User: What is the target, and where is the site?

Reply: It is an Ig-like domain of the synaptogenesis protein SYG-1 from Caenorhabditis elegans. The site spans several strands and their adjoining loops. Structures and outcomes here are all computed, with no experiment behind them.

User: The target sequence is: PQINLTVASKLPLRENGSALLACNVNAKPLDNVKISWYKGNQKLRETGDTLTFETLKMEDHNRDIFCEATNEIGTTRGSIKLN

The starting nanobody is: QVQLVESGGGLVQAGGSLTLSCVASGRFFSYYSFGWFRQAPGKEREFVAAISGDGGETNYADSVKGRFTISRDDAKNTVYLQMNSLKPEETAVYYCAAGINWERIVRKGISGYWGQGTQVTVSS

Here is the predicted structure of the unmutated complex.
Amino acid sequence: PQINLTVASKLPLRENGSALLACNVNAKPLDNVKISWYKGNQKLRETGDTLTFETLKMEDHNRDIFCEATNEIGTTRGSIKLN
Amino acid sequence: QVQLVESGGGLVQAGGSLTLSCVASGRFFSYYSFGWFRQAPGKEREFVAAISGDGGETNYADSVKGRFTISRDDAKNTVYLQMNSLKPEETAVYYCAAGINWERIVRKGISGYWGQGTQVTVSS
Repeated sequence: PQINLTVASKLPLRENGSALLACNVNAKPLDNVKISWYKGNQKLRETGDTLTFETLKMEDHNRDIFCEATNEIGTTRGSIKLN
Repeated sequence: QVQLVESGGGLVQAGGSLTLSCVASGRFFSYYSFGWFRQAPGKEREFVAAISGDGGETNYADSVKGRFTISRDDAKNTVYLQMNSLKPEETAVYYCAAGINWERIVRKGISGYWGQGTQVTVSS
């Protein structure tokens, strides 16, 4: 799968603001793609194509966020650093 | 995350009309594309209609085109499905789905978010 992980909501990110991240996956077949999200090494419960931060905290600054897309062919990871 | 709650289902006679609502929680409503899907007992979930994040694009299954209309009200965080000229074979649980990728929504909403569904029953 191919991944484009971006901040879909307005930039710049601000403490106490909110953020929406989008994991845009291009794969064949698209129907079989599973999505996983990670914050550093911690796997998150989210399995959709977006990850929402309702309130950004200071500890979120410079955190690595990963989106993994998996199908029968393999797994690809996209990454972004929050700043 | 986004949560979706459908309402407006019920019993209606064939040829009748019904309006479904899908209320989305959260502050990013305008970023999502939305779709309606339906599933009759023992059948696969099928696409009904979709509307893009900017509201500029809609798509309908051939079986409902001309009879169903999808719309959105961003001020109320709500998506609607107006269903006219209903047929008994349209009896199903109707689900609202959301996602940021338009193409994934129109292709069964695989990585989107789903509501719990609302029952529509069309009697002959």

How are residues identified?

Reply: Numbering runs sequentially along each chain, without an antibody scheme. Replaced residues are always the binder's, and their contacts the target's. Each step modifies the working design, meaning the best so far, and is compared with it.

User: The starting design has no reliable pose to read contacts from. With Tyr32→Asn in CDR1 and Gly99→Leu, Ile110→Val and Tyr113→Asp in CDR3, does it gain or lose affinity?

Reply: It loses predicted affinity, so the starting design stays. The pose remains uncertain, leaving no contacts to explain why.

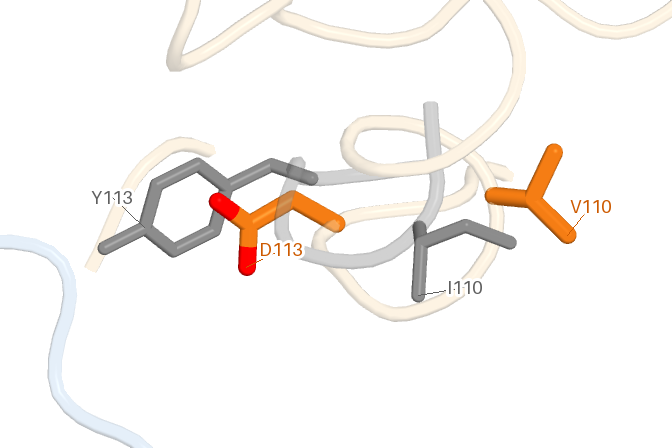
Tyr113→Asp and Ile110→Val, with the old binder laid onto the new pose and no target residue near enough to draw; close-ups show old side chains gray, new ones orange and target residues blue. Dashes in these pictures mark polar contacts in a single prediction; the text follows the consensus of the predictions, so the two can differ.

User: Assume Ser111→Asn is introduced in CDR3, where contacts are still undefined. Is binding predicted to drop?

Reply: No, it is predicted to rise, and this becomes the working design. A credible pose appears: Asn111 hydrogen-bonds to the Val33 backbone, rests against Ile35 and pairs backbone to backbone with Asp49. Its amide probably reaches farther than serine's hydroxyl, anchoring the loop.

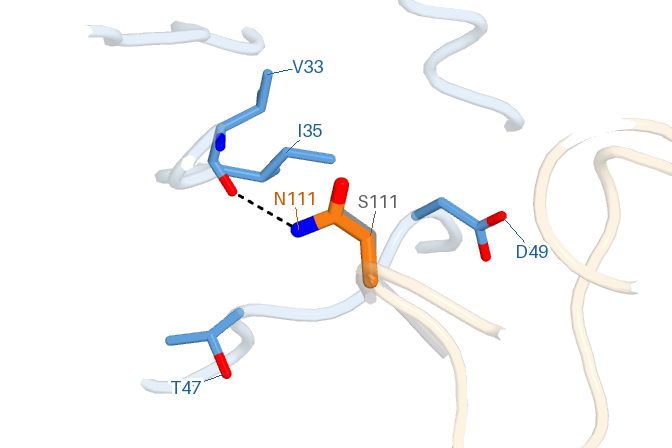
Ser111→Asn with target Val33, Ile35, Thr47 and Asp49.

User: Phe28 in CDR1 lies against Ser9, Ser18, Ala19, Leu20 and Thr52. In CDR3, Ile100 touches Ala22, Asp49 and Thr50, while Tyr113 hydrogen-bonds to Glu46 and Thr50. Do Phe28→Tyr, Ile100→Val and Tyr113→His hold the target more firmly?

Reply: No, about as firmly in the model, so none is kept. Tyr28 adds hydrogen bonds to Ser18 and Ala19. Val100 loses Ala22, and His113 still bonds to Glu46 and Thr50 but packs less. Gains and losses may cancel.

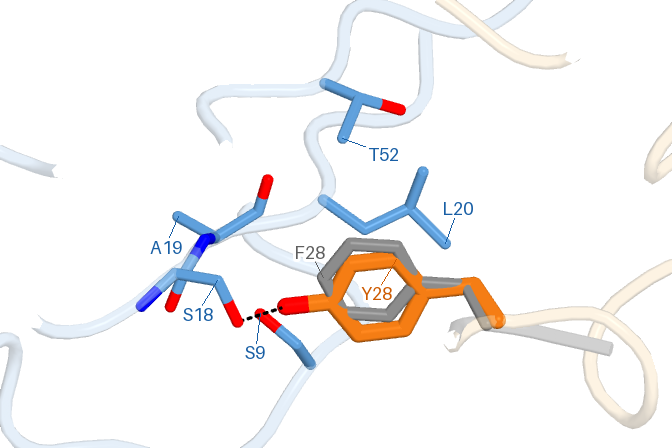
Phe28→Tyr with target Ser9, Ser18, Ala19, Leu20 and Thr52.

User: Tyr32 packs against Thr50 and hydrogen-bonds to it. What consequence does Tyr32→Trp have?

Reply: Predicted binding becomes weaker and the pose uncertain, so Tyr32 stays. Tryptophan is bulkier and lacks the hydroxyl, which probably makes it a poor partner for Thr50.

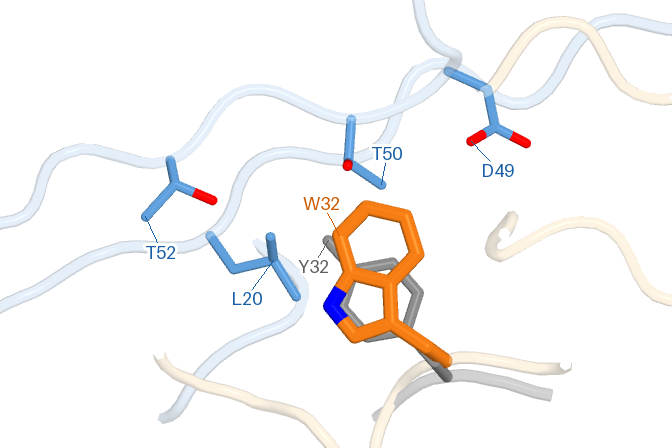
Tyr32→Trp with target Leu20, Asp49, Thr50 and Thr52.

User: In CDR3, Arg107 grazes Leu30, Gly109 has no steady partner, and Ile110 touches Leu30 and Asp31. Up, down or flat: how do Arg107→Ser, Gly109→His and Ile110→Val, together with Phe28→Tyr, affect binding?

Reply: Up, by prediction, and all four carry forward. His109 packs against Leu30 and hydrogen-bonds to Asn32, while Val110 loses contact and Ser107 stays marginal. Tyr28 again bonds to Ser18 and Ala19, and the binder's Gln1 gains target Leu51 and Thr52. The new hydrogen bonds may help, but no replacement can be singled out.

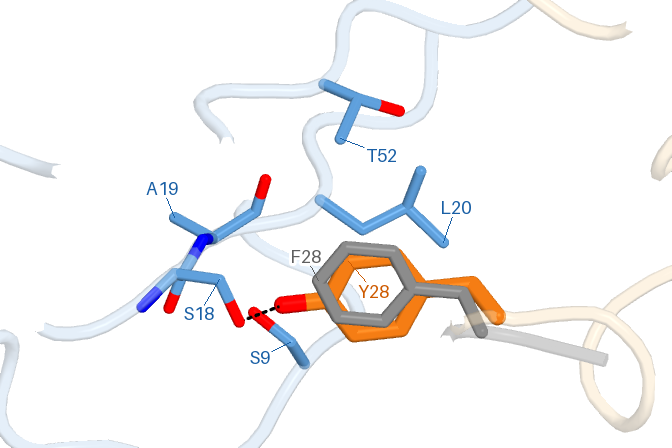
Phe28→Tyr with target Ser9, Ser18, Ala19, Leu20 and Thr52.

User: In CDR1, Arg27 forms a salt bridge with Glu54, and Tyr31 touches Ala8, Ser9 and Leu20. Ile100 sits against Ala22, Asn24, Asp49 and Thr50. Do Arg27→Ser, Tyr31→Trp, Ile100→Tyr and His109→Trp gain or lose affinity?

Reply: They lose a great deal of predicted affinity and are discarded. No dependable pose remains. Three larger rings may crowd the interface just as the salt bridge is removed.

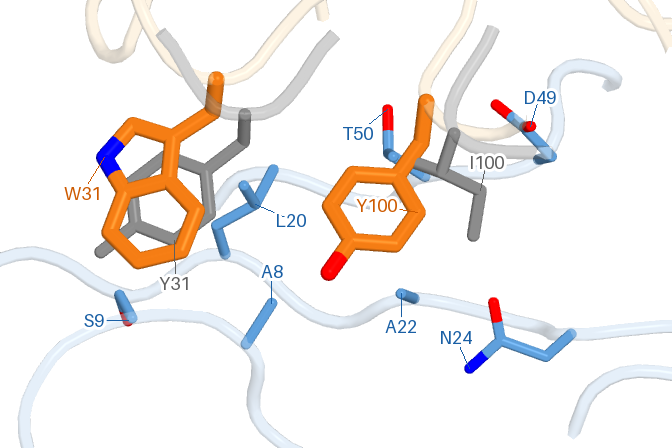
Ile100→Tyr and Tyr31→Trp with target Ala8, Ser9, Leu20, Ala22, Asn24, Asp49 and Thr50.

User: Assume Tyr28→Arg, Tyr31→Phe and Ser107→Ala, changing both tyrosines on Leu20 and the serine skimming Leu30. Is binding predicted to drop?

Reply: Yes, it is predicted to drop, so the working design stands. Arg28 keeps only Leu20, Phe31 shifts to Ala8 and Ala22, and Ala107 changes little. Losing Tyr28's broad ring contact and hydrogen bonds is a likely contributor.

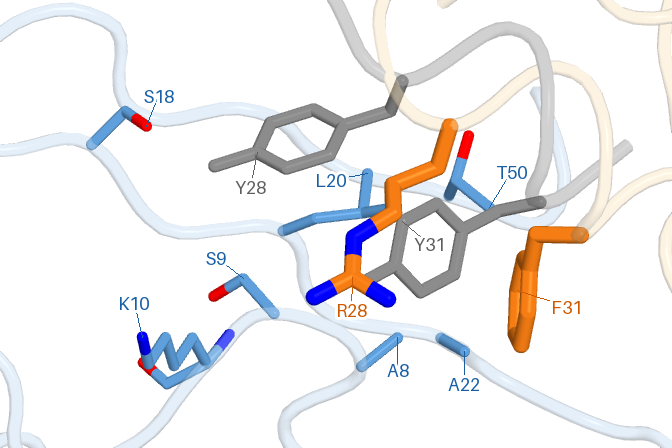
Tyr28→Arg and Tyr31→Phe with target Ala8, Ser9, Ser18, Leu20 and Ala22.

User: Tyr28 bonds to Ser18 and Ala19, His109 to Asn32, and Asn111 to Val33. Do Tyr28→Phe, His109→Gly and Asn111→Ser leave the target bound more firmly?

Reply: No, far less firmly in the prediction, and they are dropped. These reversions remove three hydrogen-bonding groups, and the pose becomes unreliable. That fits Asn111's earlier benefit, though all three may matter.

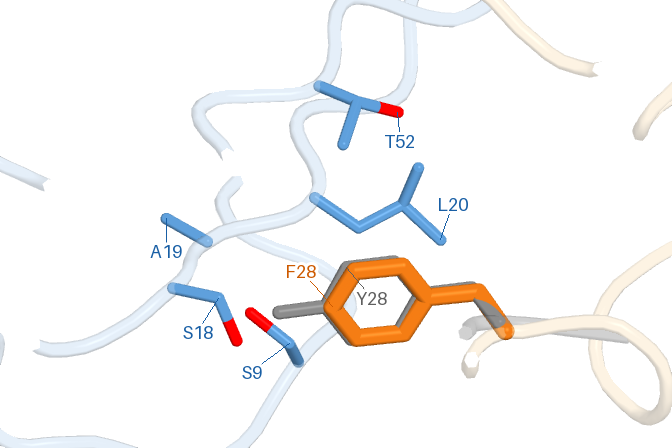
Tyr28→Phe with target Ser9, Ser18, Ala19, Leu20 and Thr52.

User: What consequence does Ile100→Val have alone, where isoleucine touches Ala22, Asn24, Asp49 and Thr50?

Reply: Essentially none; predicted binding is unchanged, and Ile100 stays. Valine keeps Ala22 and Asp49, including its own backbone's hydrogen bond to Asp49, but loses Asn24 and Thr50. The binder's Asn101 and His109 gain bonds to target Val25 and Asp31, perhaps compensating.

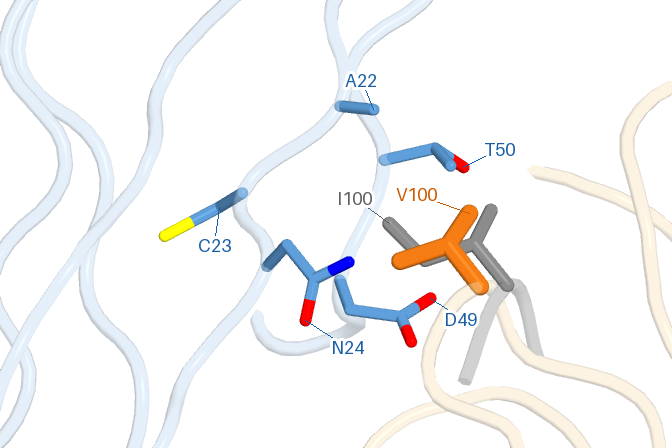
Ile100→Val with target Ala22, Cys23, Asn24, Asp49 and Thr50.

User: Arg27 pairs with Glu54, Tyr31 covers Ala8, Ser9 and Leu20, Gly99 brushes Asp49, and His109 meets Leu30 and Asn32. Up, down or flat for Arg27→Ser, Tyr31→Glu, Gly99→Ser and His109→Ala?

Reply: Down in the model, so none is adopted. Ser27 hydrogen-bonds to Glu54 and Ser99 to Asp49, but Glu31 retains only Leu20, Ala109 only Leu30, and the binder's Ile100 and Asn101 lose target Asn24. A charge beside nonpolar Leu20 may add to the cost.

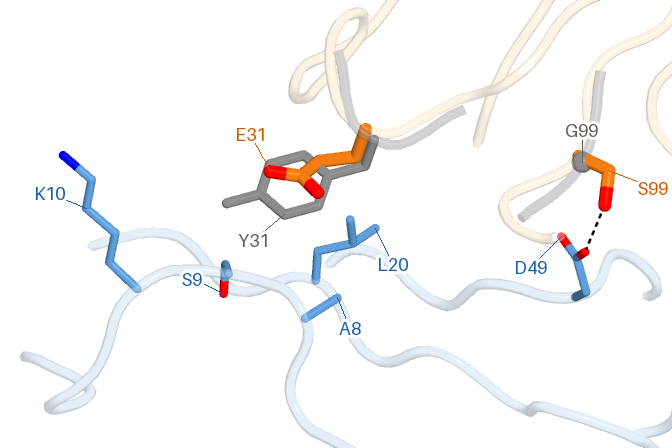
Tyr31→Glu and Gly99→Ser with target Ala8, Ser9, Lys10, Leu20 and Asp49.

User: Tyr31 and Ile100 still have those contacts, and Gly56 in CDR2 has no steady partner. Do Tyr31→Val, Gly56→Arg and Ile100→Val gain or lose affinity?

Reply: They gain predicted affinity and enter the working design. Val31 holds Ala8 and Leu20, Val100 holds Ala22, Asn24 and Asp49, and Arg56 makes no lasting contact. The binder's Asn101 gains bonds to target Val25 and Asn26, although Arg27 loses its salt bridge. Smaller side chains may let the loops settle better, but Val100 alone was neutral, so the credit is uncertain.

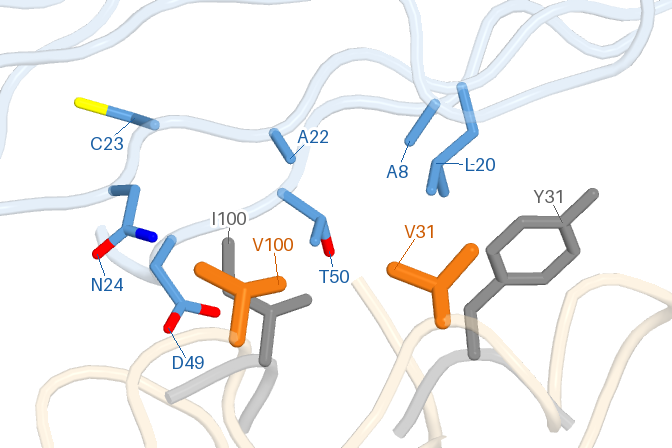
Ile100→Val and Tyr31→Val with target Ala8, Leu20, Ala22, Asn24, Asp49 and Thr50.

User: In CDR3, Arg104 bonds to the Leu30 backbone and packs against Leu30 and Val33. Ser107 grazes Leu30, and Gly112 skims Gly48 and Asp49. Assume Arg104→His, Ser107→Leu and Gly112→Arg. Is binding predicted to drop?

Reply: Yes, it is predicted to drop sharply, and they are set aside. His104 only touches Leu30, and Leu107 remains peripheral. Arg112 reaches Val33, Ile35 and Gly48, but the binder's Val100 loses target Asn24 and Asp49. Bulk at 112 may displace the loop, while histidine probably lacks arginine's reach.

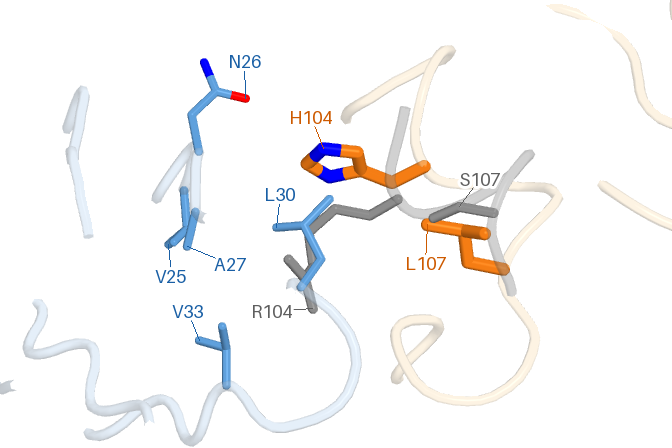
Arg104→His and Ser107→Leu with target Val25, Asn26, Ala27, Leu30 and Val33.

User: Tyr32 bonds to Thr50, His109 now to Asp31, and Tyr113 to Glu46, Asp49 and Thr50, with Gly112 beside Asp49. Do Tyr32→Lys, His109→Arg, Gly112→Ala and Tyr113→Met hold the target more firmly?

Reply: No, much less firmly by prediction, so the working design remains. The pose is unresolved. Removing both tyrosines plausibly strips away the hydrogen bonds around Thr50, though the other replacements may share the blame.

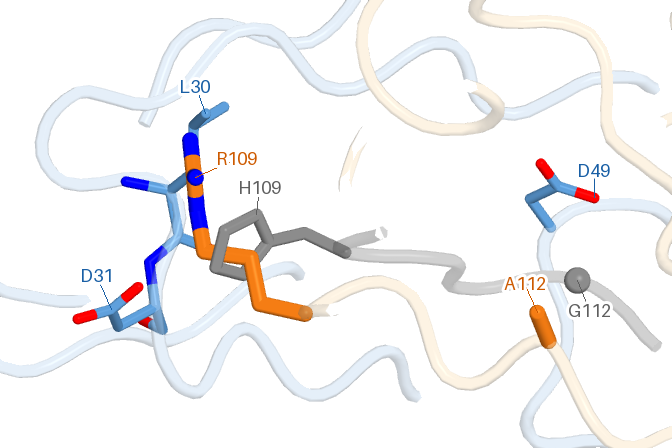
His109→Arg and Gly112→Ala, with the variant laid onto the earlier design's pose beside target Leu30, Asp31 and Asp49.

User: Neither Ser33 in CDR1 nor Lys108 in CDR3 steadily touches the target. What consequence do Ser33→Asn and Lys108→Gly have?

Reply: Predicted binding becomes stronger, and both are kept. Neither new residue makes steady contact, so the contacts don't explain it. An effect on loop shape is possible.

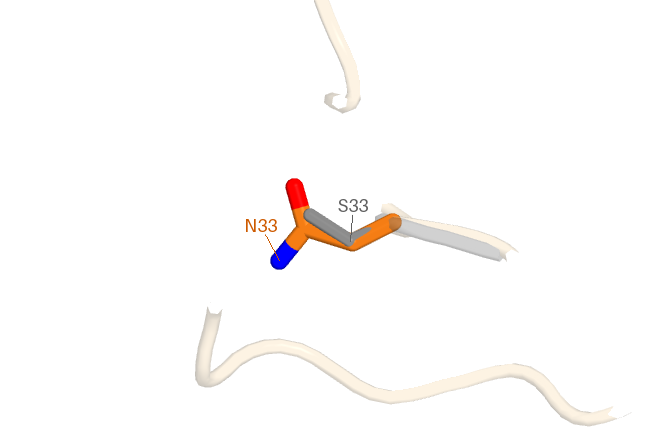
Ser33→Asn, with no target residue near enough to draw.

User: Arg104 engages Leu30 and Val33, and Tyr113 engages Glu46, Gly48, Asp49 and Thr50. Up, down or flat for Arg104→Ala with Tyr113→Ala?

Reply: Far down in the prediction, so both originals stay. Neither alanine keeps a steady contact, and the binder's Asn111 loses its bond to target Val33. Methyl groups presumably cannot replace these long, hydrogen-bonding side chains, though their separate shares are unknown.

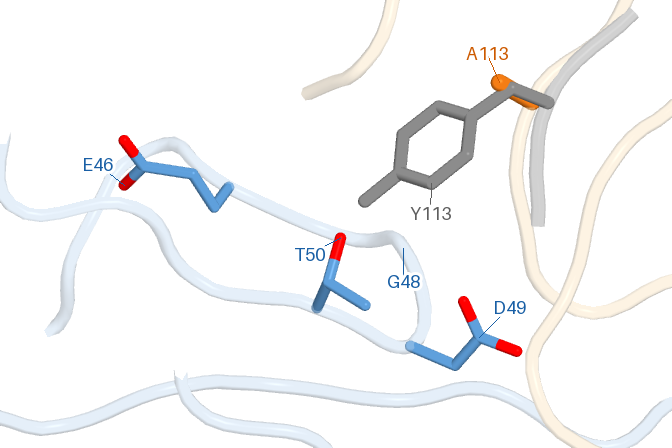
Tyr113→Ala with target Glu46, Gly48, Asp49 and Thr50.

User: Tyr28 touches Ser9, Ser18, Ala19 and Leu20, Val100 touches Ala22, Asn24 and Asp49, and Gly112 skims Gly48 and Asp49. Do Tyr28→Met, Val100→Ser and Gly112→Tyr gain or lose affinity?

Reply: They lose predicted affinity heavily and are not kept. No trustworthy pose emerges. Methionine lacks tyrosine's ring and hydroxyl, serine offers less nonpolar surface, and tyrosine may not fit at 112.

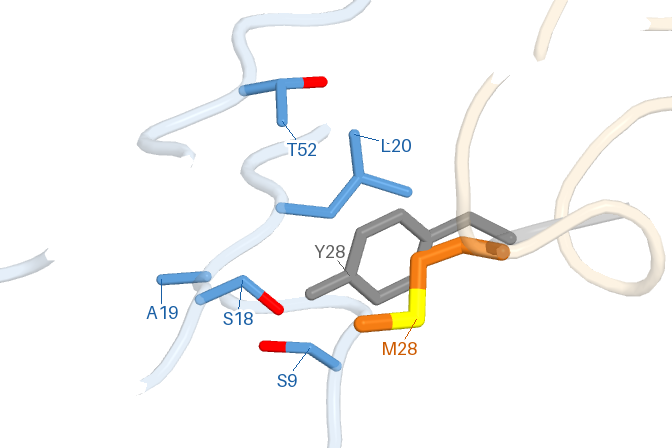
Tyr28→Met with target Ser9, Ser18, Ala19, Leu20 and Thr52.

User: Which design is best overall?

Reply: The one completed by Ser33→Asn and Lys108→Gly. It is predicted to bind far better than the start, with moderate confidence in its interface.

Its sequence is: QVQLVESGGGLVQAGGSLTLSCVASGRYFSVYNFGWFRQAPGKEREFVAAISGDGRETNYADSVKGRFTISRDDAKNTVYLQMNSLKPEETAVYYCAAGVNWERIVSGHVNGYWGQGTQVTVSS

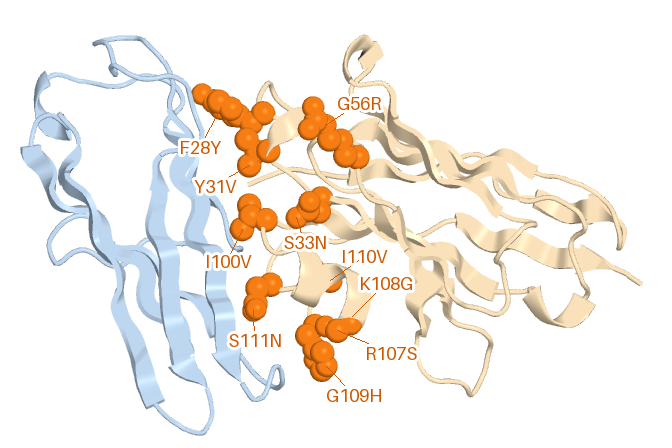
The final complex, with the target pale blue, the binder pale orange and side chains that differ from the start as orange spheres.

User: What does this target want from a binder?

Reply: The predictions favor hydrogen bonds, many to the target's backbone, supported by compact packing. The clearest single preferences are binder Asn111, bonding to Val33, and Tyr32, bonding to Thr50.

Combined replacements suggest an aromatic ring at binder position 28 against Leu20, with tyrosine adding bonds to Ser18 and Ala19. They also favor small nonpolar valine at 31, long Arg104 and polar His109 near target Leu30, and Tyr113 at target Glu46 and Thr50. Valine or isoleucine suits 100. The binder's Gln1, Asn101 and Glu103, which pairs with target Lys28, also make contacts but are never varied.

The models disfavor tryptophan at 32 and serine at 111. Less certainly, avoid larger rings at 31, 100 and 109, flexible chains at 28, stripping 104 and 113 to alanine, and enlarging Gly112.